Biochemist: What are the two sequences?

Structural biologist: The target is N-acetylglucosaminylphosphatidylinositol deacetylase from Glomeraceae: MIYYIINNNNKNKVQLNERKILLIISHPDDECMFFGPTLLFLQNRKNQIHVLCLSIGNESGLGEIRKNELKSSCKILGIDTENVNIIDHSLLQDGPKINWSHSLISSIISDYVTKHKIEIIITFDEKGVSSHPNHIATFNGARHFIHSSTTSSNIILYKLITVSILRKYISIFDLPLTFILKNQTNLNDFIFISSFNNFIQARKAMTSHQSQLVWFRHLYILFSRYMIMNELQLVN

The starting minibinder, 74 residues long, is: MSLRERAKKIVESFKASSEEDDDSIVLVLEDPDGGKSKVVIQFNEDSIMFSIDSNTPKAAELLTELALLYVFKA

Modelled complex:
Amino acid sequence: MIYYIINNNNKNKVQLNERKILLIISHPDDECMFFGPTLLFLQNRKNQIHVLCLSIGNESGLGEIRKNELKSSCKILGIDTENVNIIDHSLLQDGPKINWSHSLISSIISDYVTKHKIEIIITFDEKGVSSHPNHIATFNGARHFIHSSTTSSNIILYKLITVSILRKYISIFDLPLTFILKNQTNLNDFIFISSFNNFIQARKAMTSHQSQLVWFRHLYILFSRYMIMNELQLVN
Amino acid sequence: MSLRERAKKIVESFKASSEEDDDSIVLVLEDPDGGKSKVVIQFNEDSIMFSIDSNTPKAAELLTELALLYVFKA
């Protein structure tokens, strides 16, 4: 009985071993701020992880510096820097008032996925962690790609679940809430939890973004639940 | 006591049925009122992943204890 149930469910489960996985982010530092637990789990599973950053993060003129900081952070997270790709497009400039075209993002994704034979995409959800318009646009562009292209027919999209602002900053105390409040469940949804060692590794990645390391960034490292746990949900 | 032995004791204390595959543990937990939960667990040295088929209060308690074990890894 139990063996049959296990094998039957495992046949339909999305596998996270030996896959070509693309993380799509908006700005240099998003990868370690929000996706540390996910990336640190996946890099230990023989996955080929790619990062596609849709902007160079040049709002304050620091774009070349931030590009190098992103590569350093990704290296600390176990990502081959040859698979770290940063877009510098005139219509995808860093800023909360700049509207990023979903169809442009979709086309950039389509080109990357086709060239590198990506199987799984991971990005933000519709709430865009911190409600950042660029995060929301990144999700909507990825969703547009999944729903509108024949090249996307076999590609799996995962979104990072946004938690409330209160839960964002209660660190490990969000861990019991995550399990208690999990109302919709699926074997193809994932919850990743980091040990203290992986938290330290994510902290090292955060500090490699020296140009962004203002005093309240240290409070983020200390209190953000995203440093310890991620929830991924399959996008249908 | 090793991390694995401590995790096994937690699973046993909840009377969960378990089966281990190459890199996964599948748990089946039945609450006293007949609710069922199925959980797939994958673990590395410094991280753990949970997939939950259906959730129950008992499953949430078990998974919280396992997650805390990994966070504090002592």

Biochemist: And the site?

Structural biologist: The binder's fourth strand pairs with the target's strand around I191 and I193. Its second helix covers hydrophobic target residues I172, L175 and F179, while its third strand passes the target's F41 and R45. All structures and binding changes here are computed by a prediction model, not measured.

Biochemist: What does M49V+Y70P+F72I do to the starting binder?

Structural biologist: Computed binding holds about steady. On the fourth strand, V49 still meets target F41, F190 and F192, so a smaller hydrophobe seems adequate. In the second helix, P70 gains contact with target I193 while I72 loses I172. The starting design remains the current lead.

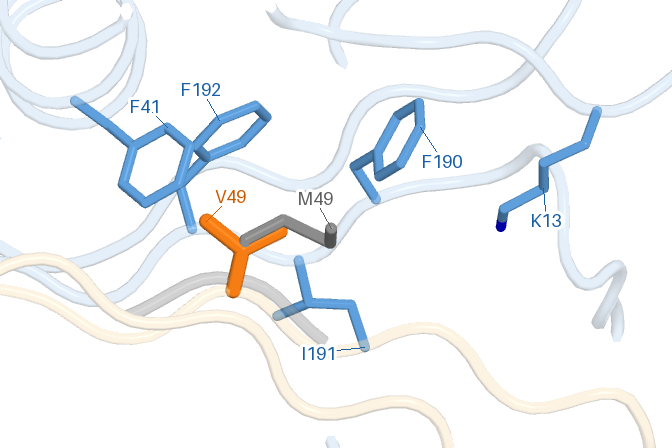
M49V, with the old side chain gray, the new one orange and target residues, including F41, F190 and F192, blue. Here and below, any dashes link polar atoms that lie close in one sampled model; only those that persist from model to model count as bonds in the text.

Biochemist: And K38Y+S51A+K73R?

Structural biologist: This mutant is predicted to bind far more weakly. Binder S51, on the fourth strand, hydrogen-bonds to target K13 and the backbone of L187 and D189; alanine has no hydroxyl to do that. Y38 also loses lysine's contact with target N9, so the blame may be shared.

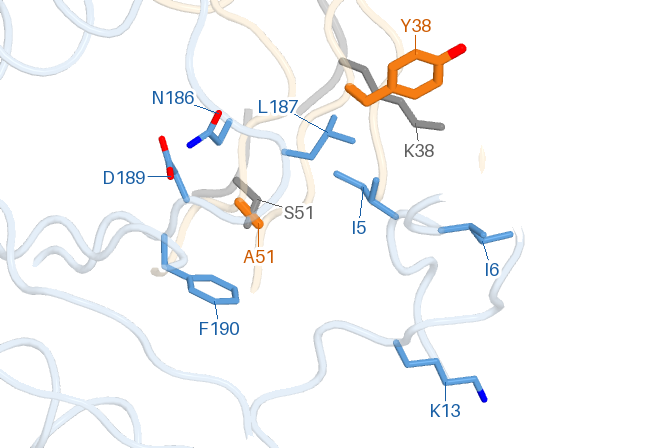
S51A and K38Y, with target K13, L187, D189 and F190.

Biochemist: What about F43L+N44R+F50Y, on the third and fourth strands?

Structural biologist: It performs about the same in silico. Binder R44 trades hydrogen bonds for a like charge near target R45, and L43 loses a backbone bond to it, but binder Q42 gains a bond there, perhaps compensating. Y50 preserves the strand pairing.

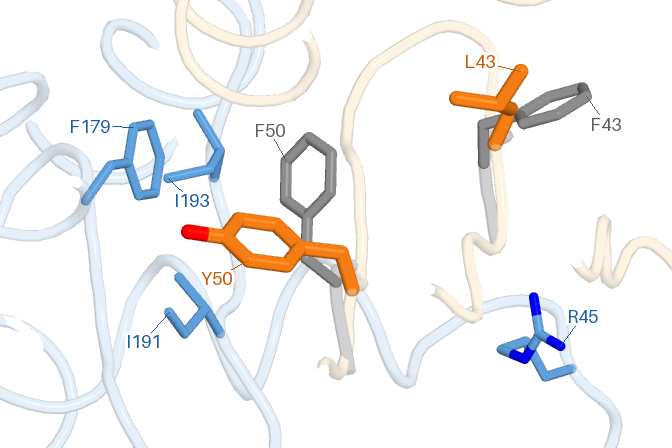
F50Y and F43L, with target R45, F179, I191 and I193.

Biochemist: How does S17L+S47F+S51V fare?

Structural biologist: Computed binding goes down, and the binder shifts. F47 spreads across target F41, N44 and R45, but V51 replaces serine's hydrogen bonds with nonpolar contact at target N188 and F190. As with alanine, the missing hydroxyl is a plausible cost.

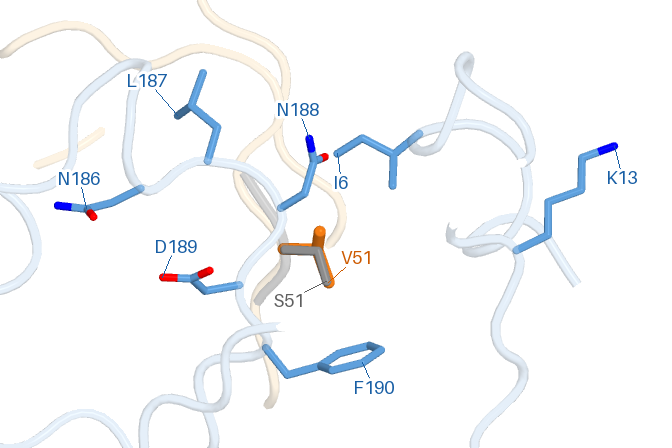
S51V, with target K13, L187, N188 and F190.

Biochemist: Next, D23N+A60G+V71I?

Structural biologist: Predicted binding is essentially unchanged. The binder's loop residue 23 loses its salt bridge to target R45, and G60 only grazes F179. Near the second helix's end, I71 adds hydrophobic contact with target I172 and I193, possibly offsetting those losses.

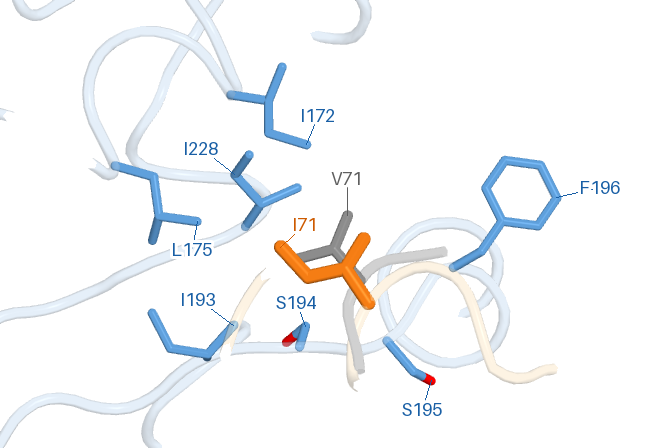
V71I, with target I172, I193 and F196.

Biochemist: What happens with D46P+S47R+T64S?

Structural biologist: It underperforms badly in silico, in an altered pose. Binder D46, in the loop before the fourth strand, hydrogen-bonds with target S195, N197 and N198. Proline, lacking both carboxylate and backbone NH, keeps none of that. R47 also brings positive charge near target R45, which may add repulsion.

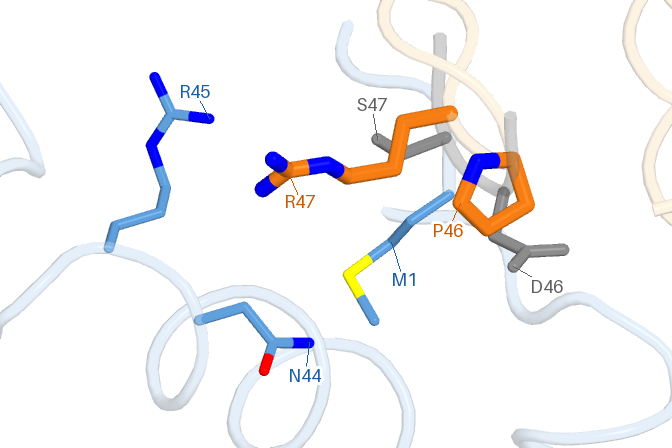
D46P and S47R, with the old binder laid onto the new pose, near target M1, N44 and R45.

Biochemist: And K38M+I48M+F50Y?

Structural biologist: Computed binding drops sharply. Binder M48 keeps its backbone pairing with target I193 but loses the side-chain contact, M38 leaves target N9, and Y50 retains phenylalanine's partners. These modest changes don't explain so large a fall.

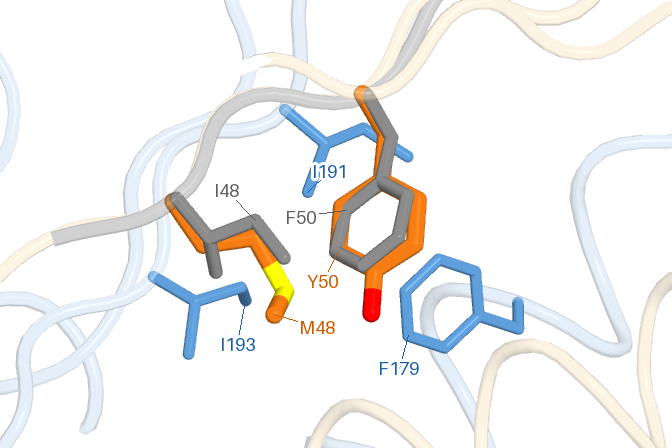
F50Y and I48M, with target F179, I191 and I193.

Biochemist: What does D46N+I48Q+L63M give?

Structural biologist: Much weaker predicted binding. Although asparagine resembles aspartate, N46 loses the whole network around target S195. Polar Q48 no longer pairs with target I193, while M63 still meets F179. Losing the loop and adjoining strand contacts together probably accounts for it.

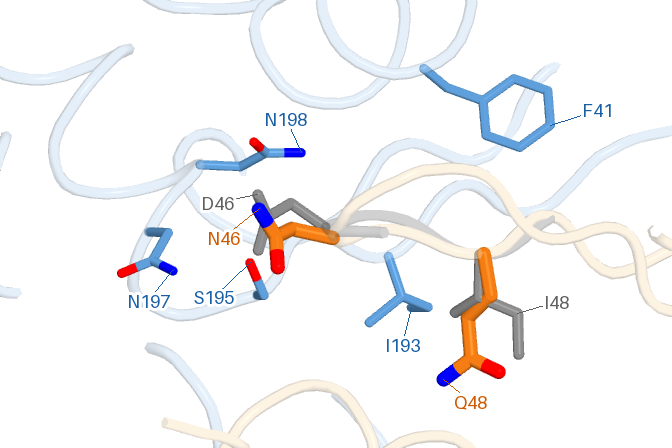
D46N and I48Q, with target I193, S195, N197 and N198.

Biochemist: How about D23S+F43W+I48F?

Structural biologist: The mutant underperforms in silico. S23 gives up the salt bridge to target R45, though W43 keeps its backbone bond there. F48, like methionine, pairs with target I193 without side-chain contact, hinting that this strand position suits a compact, branched residue.

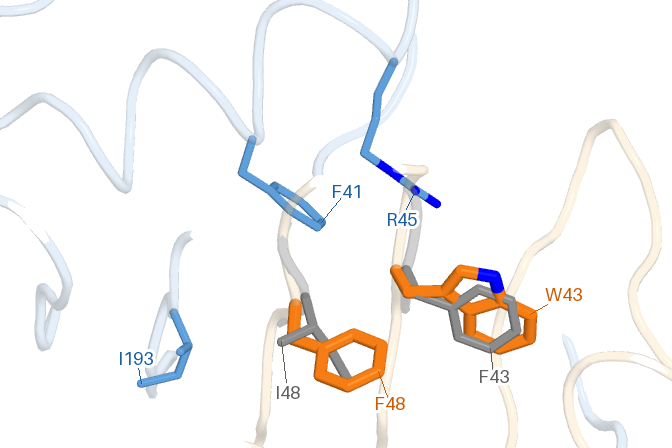
I48F and F43W, with target F41, R45 and I193.

Biochemist: And D23N+V26A+V71P?

Structural biologist: Computed binding goes down. P71 touches target I172, L175 and I193, but lacks a backbone NH and loses the bond to F196. On the second strand, A26 merely brushes target I6. D23N appeared earlier in a neutral mutant, so the other two are likelier causes.

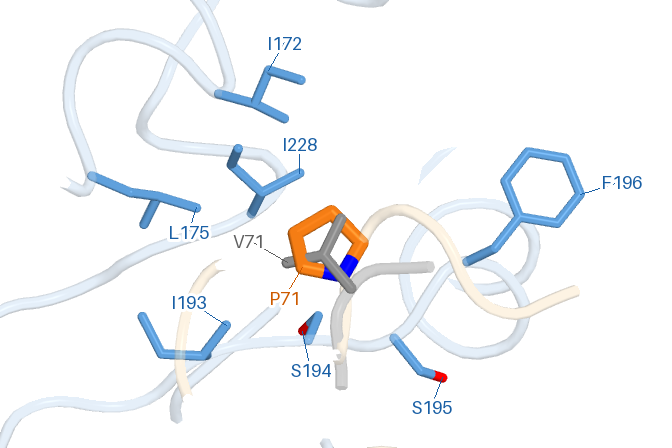
V71P, with target I172, L175, I193 and F196.

Biochemist: What comes of I48V+V71A+K73S?

Structural biologist: It is predicted to bind more tightly and becomes the current lead, carrying all three mutations forward. V48 keeps both backbone and side-chain contact with target I193. The backbone bond to target F196 passes from binder position 71 to S73, and binder L68 now meets target L175. Smaller side chains may let the helix end settle better, though no mutation is isolated.

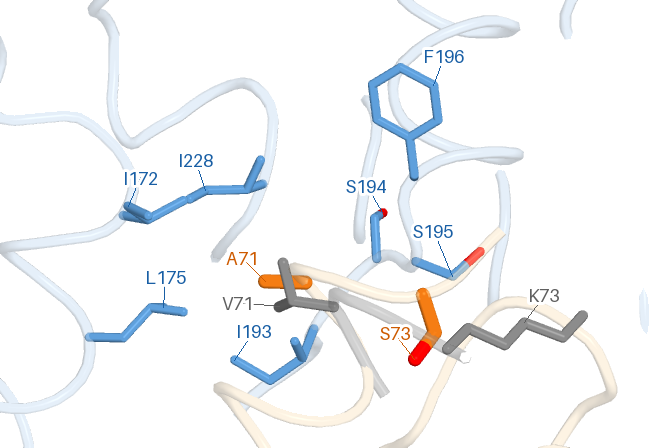
V71A and K73S, with target L175, I193 and F196.

Biochemist: On that background, L3Q+L68H+A74M?

Structural biologist: Computed binding falls steeply, and the pose moves. Binder residue 68 leaves target L175, the histidine instead touching I172 and M229 and hydrogen-bonding to R225. Terminal M74 reaches target I193, while binder I52 and D53 lose T185. The new contacts apparently cannot replace the old arrangement.

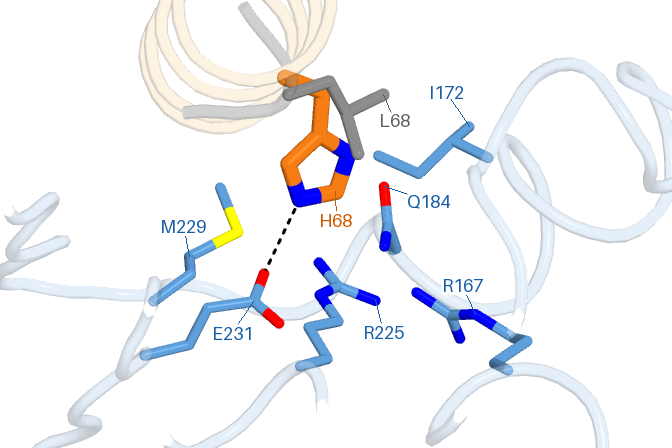
L68H, with the old binder laid onto the new pose, near target I172, R225 and M229.

Biochemist: What about D46E+L63F+Y70F?

Structural biologist: It underperforms the current lead in silico. E46 retains aspartate's hydrogen bonds, and F70 gains a backbone bond to target F196. Bulkier F63 extends from target F179 to I191 and I193, which binder F50's side chain loses, so the rings may be competing for space.

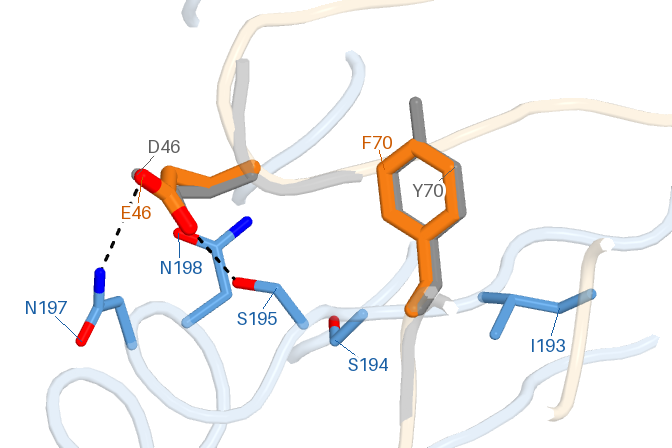
D46E and Y70F, with target S195, N197 and N198.

Biochemist: And V26M+F50Y+L68F?

Structural biologist: Predicted binding weakens. Y50 stays paired with target I191 but loses F179, F68 adds target P176 to its L175 contact, and M26 makes only glancing contacts. F50Y also appeared in a neutral mutant, so the contacts leave the cause unclear.

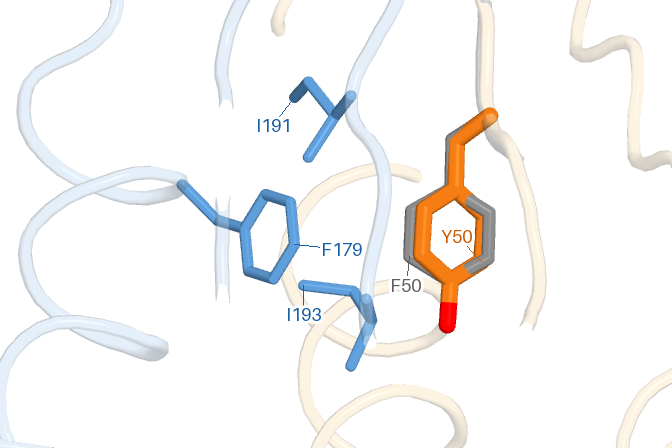
F50Y, with target F179, I191 and I193.

Biochemist: What does N44A+I52F+N55Q do?

Structural biologist: Computed binding goes up, and this mutant becomes the current lead. At the fourth strand's end, F52 keeps target T185 and the N186 backbone bond, and adds K182, whose long aliphatic stem can suit a ring. Q55 bonds to the backbone of target F179 and I180 instead of F179 and K182. A44 sheds its hydrogen bonds, but binder Q42 and E45 gain bonds to target R45 and N44, respectively. Any of these could contribute.

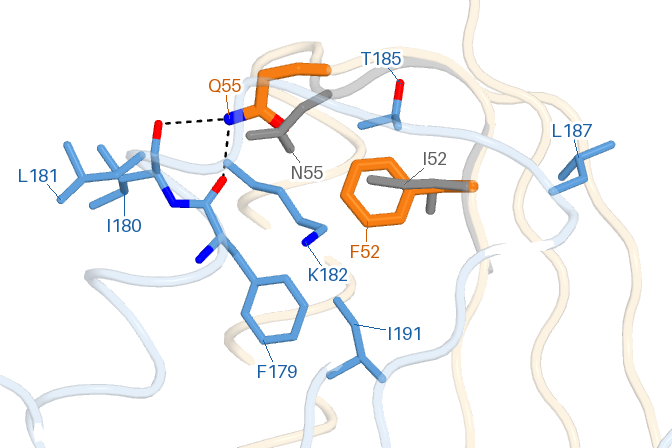
N55Q and I52F, with target F179, I180, K182 and T185.

Biochemist: Which design is best overall?

Structural biologist: That one, carrying N44A+I48V+I52F+N55Q+V71A+K73S. It has a confidently modelled interface and is predicted to bind far more tightly than the start: MSLRERAKKIVESFKASSEEDDDSIVLVLEDPDGGKSKVVIQFAEDSVMFSFDSQTPKAAELLTELALLYAFSA

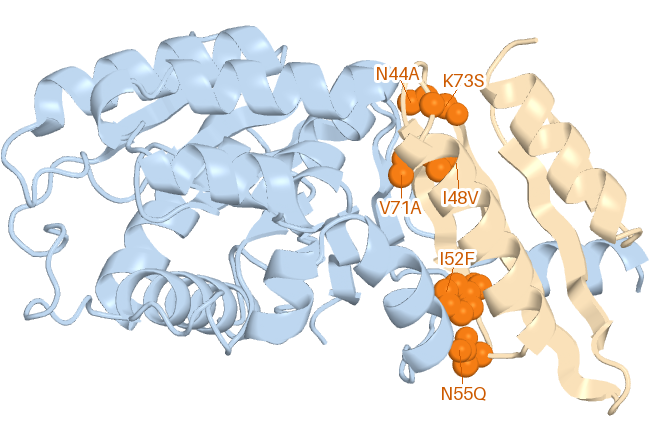
The final complex, with the target pale blue, the binder pale orange and the changed side chains as orange spheres.

Biochemist: So what does this target want?

Structural biologist: The predictions favor a binder strand paired with target I193, I191 and N186, bearing a compact, branched hydrophobe at 48, a hydrophobe at 49, a ring at 50, serine at 51 and isoleucine or phenylalanine at 52. An acidic residue at 46 holds the network around target S195, and an amide at 55 reaches the backbone of target F179. The second helix should offer nonpolar side chains at 63, 67, 68 and 72 to target I172, L175 and F179, with a backbone bond to F196 nearby; the best design has small residues at 71 and 73.

Since mutations came in groups, the cautions are inferences: avoid proline or asparagine at 46, long, bulky or polar residues at 48, losing the hydroxyl at 51, enlarging 68, and proline at 71.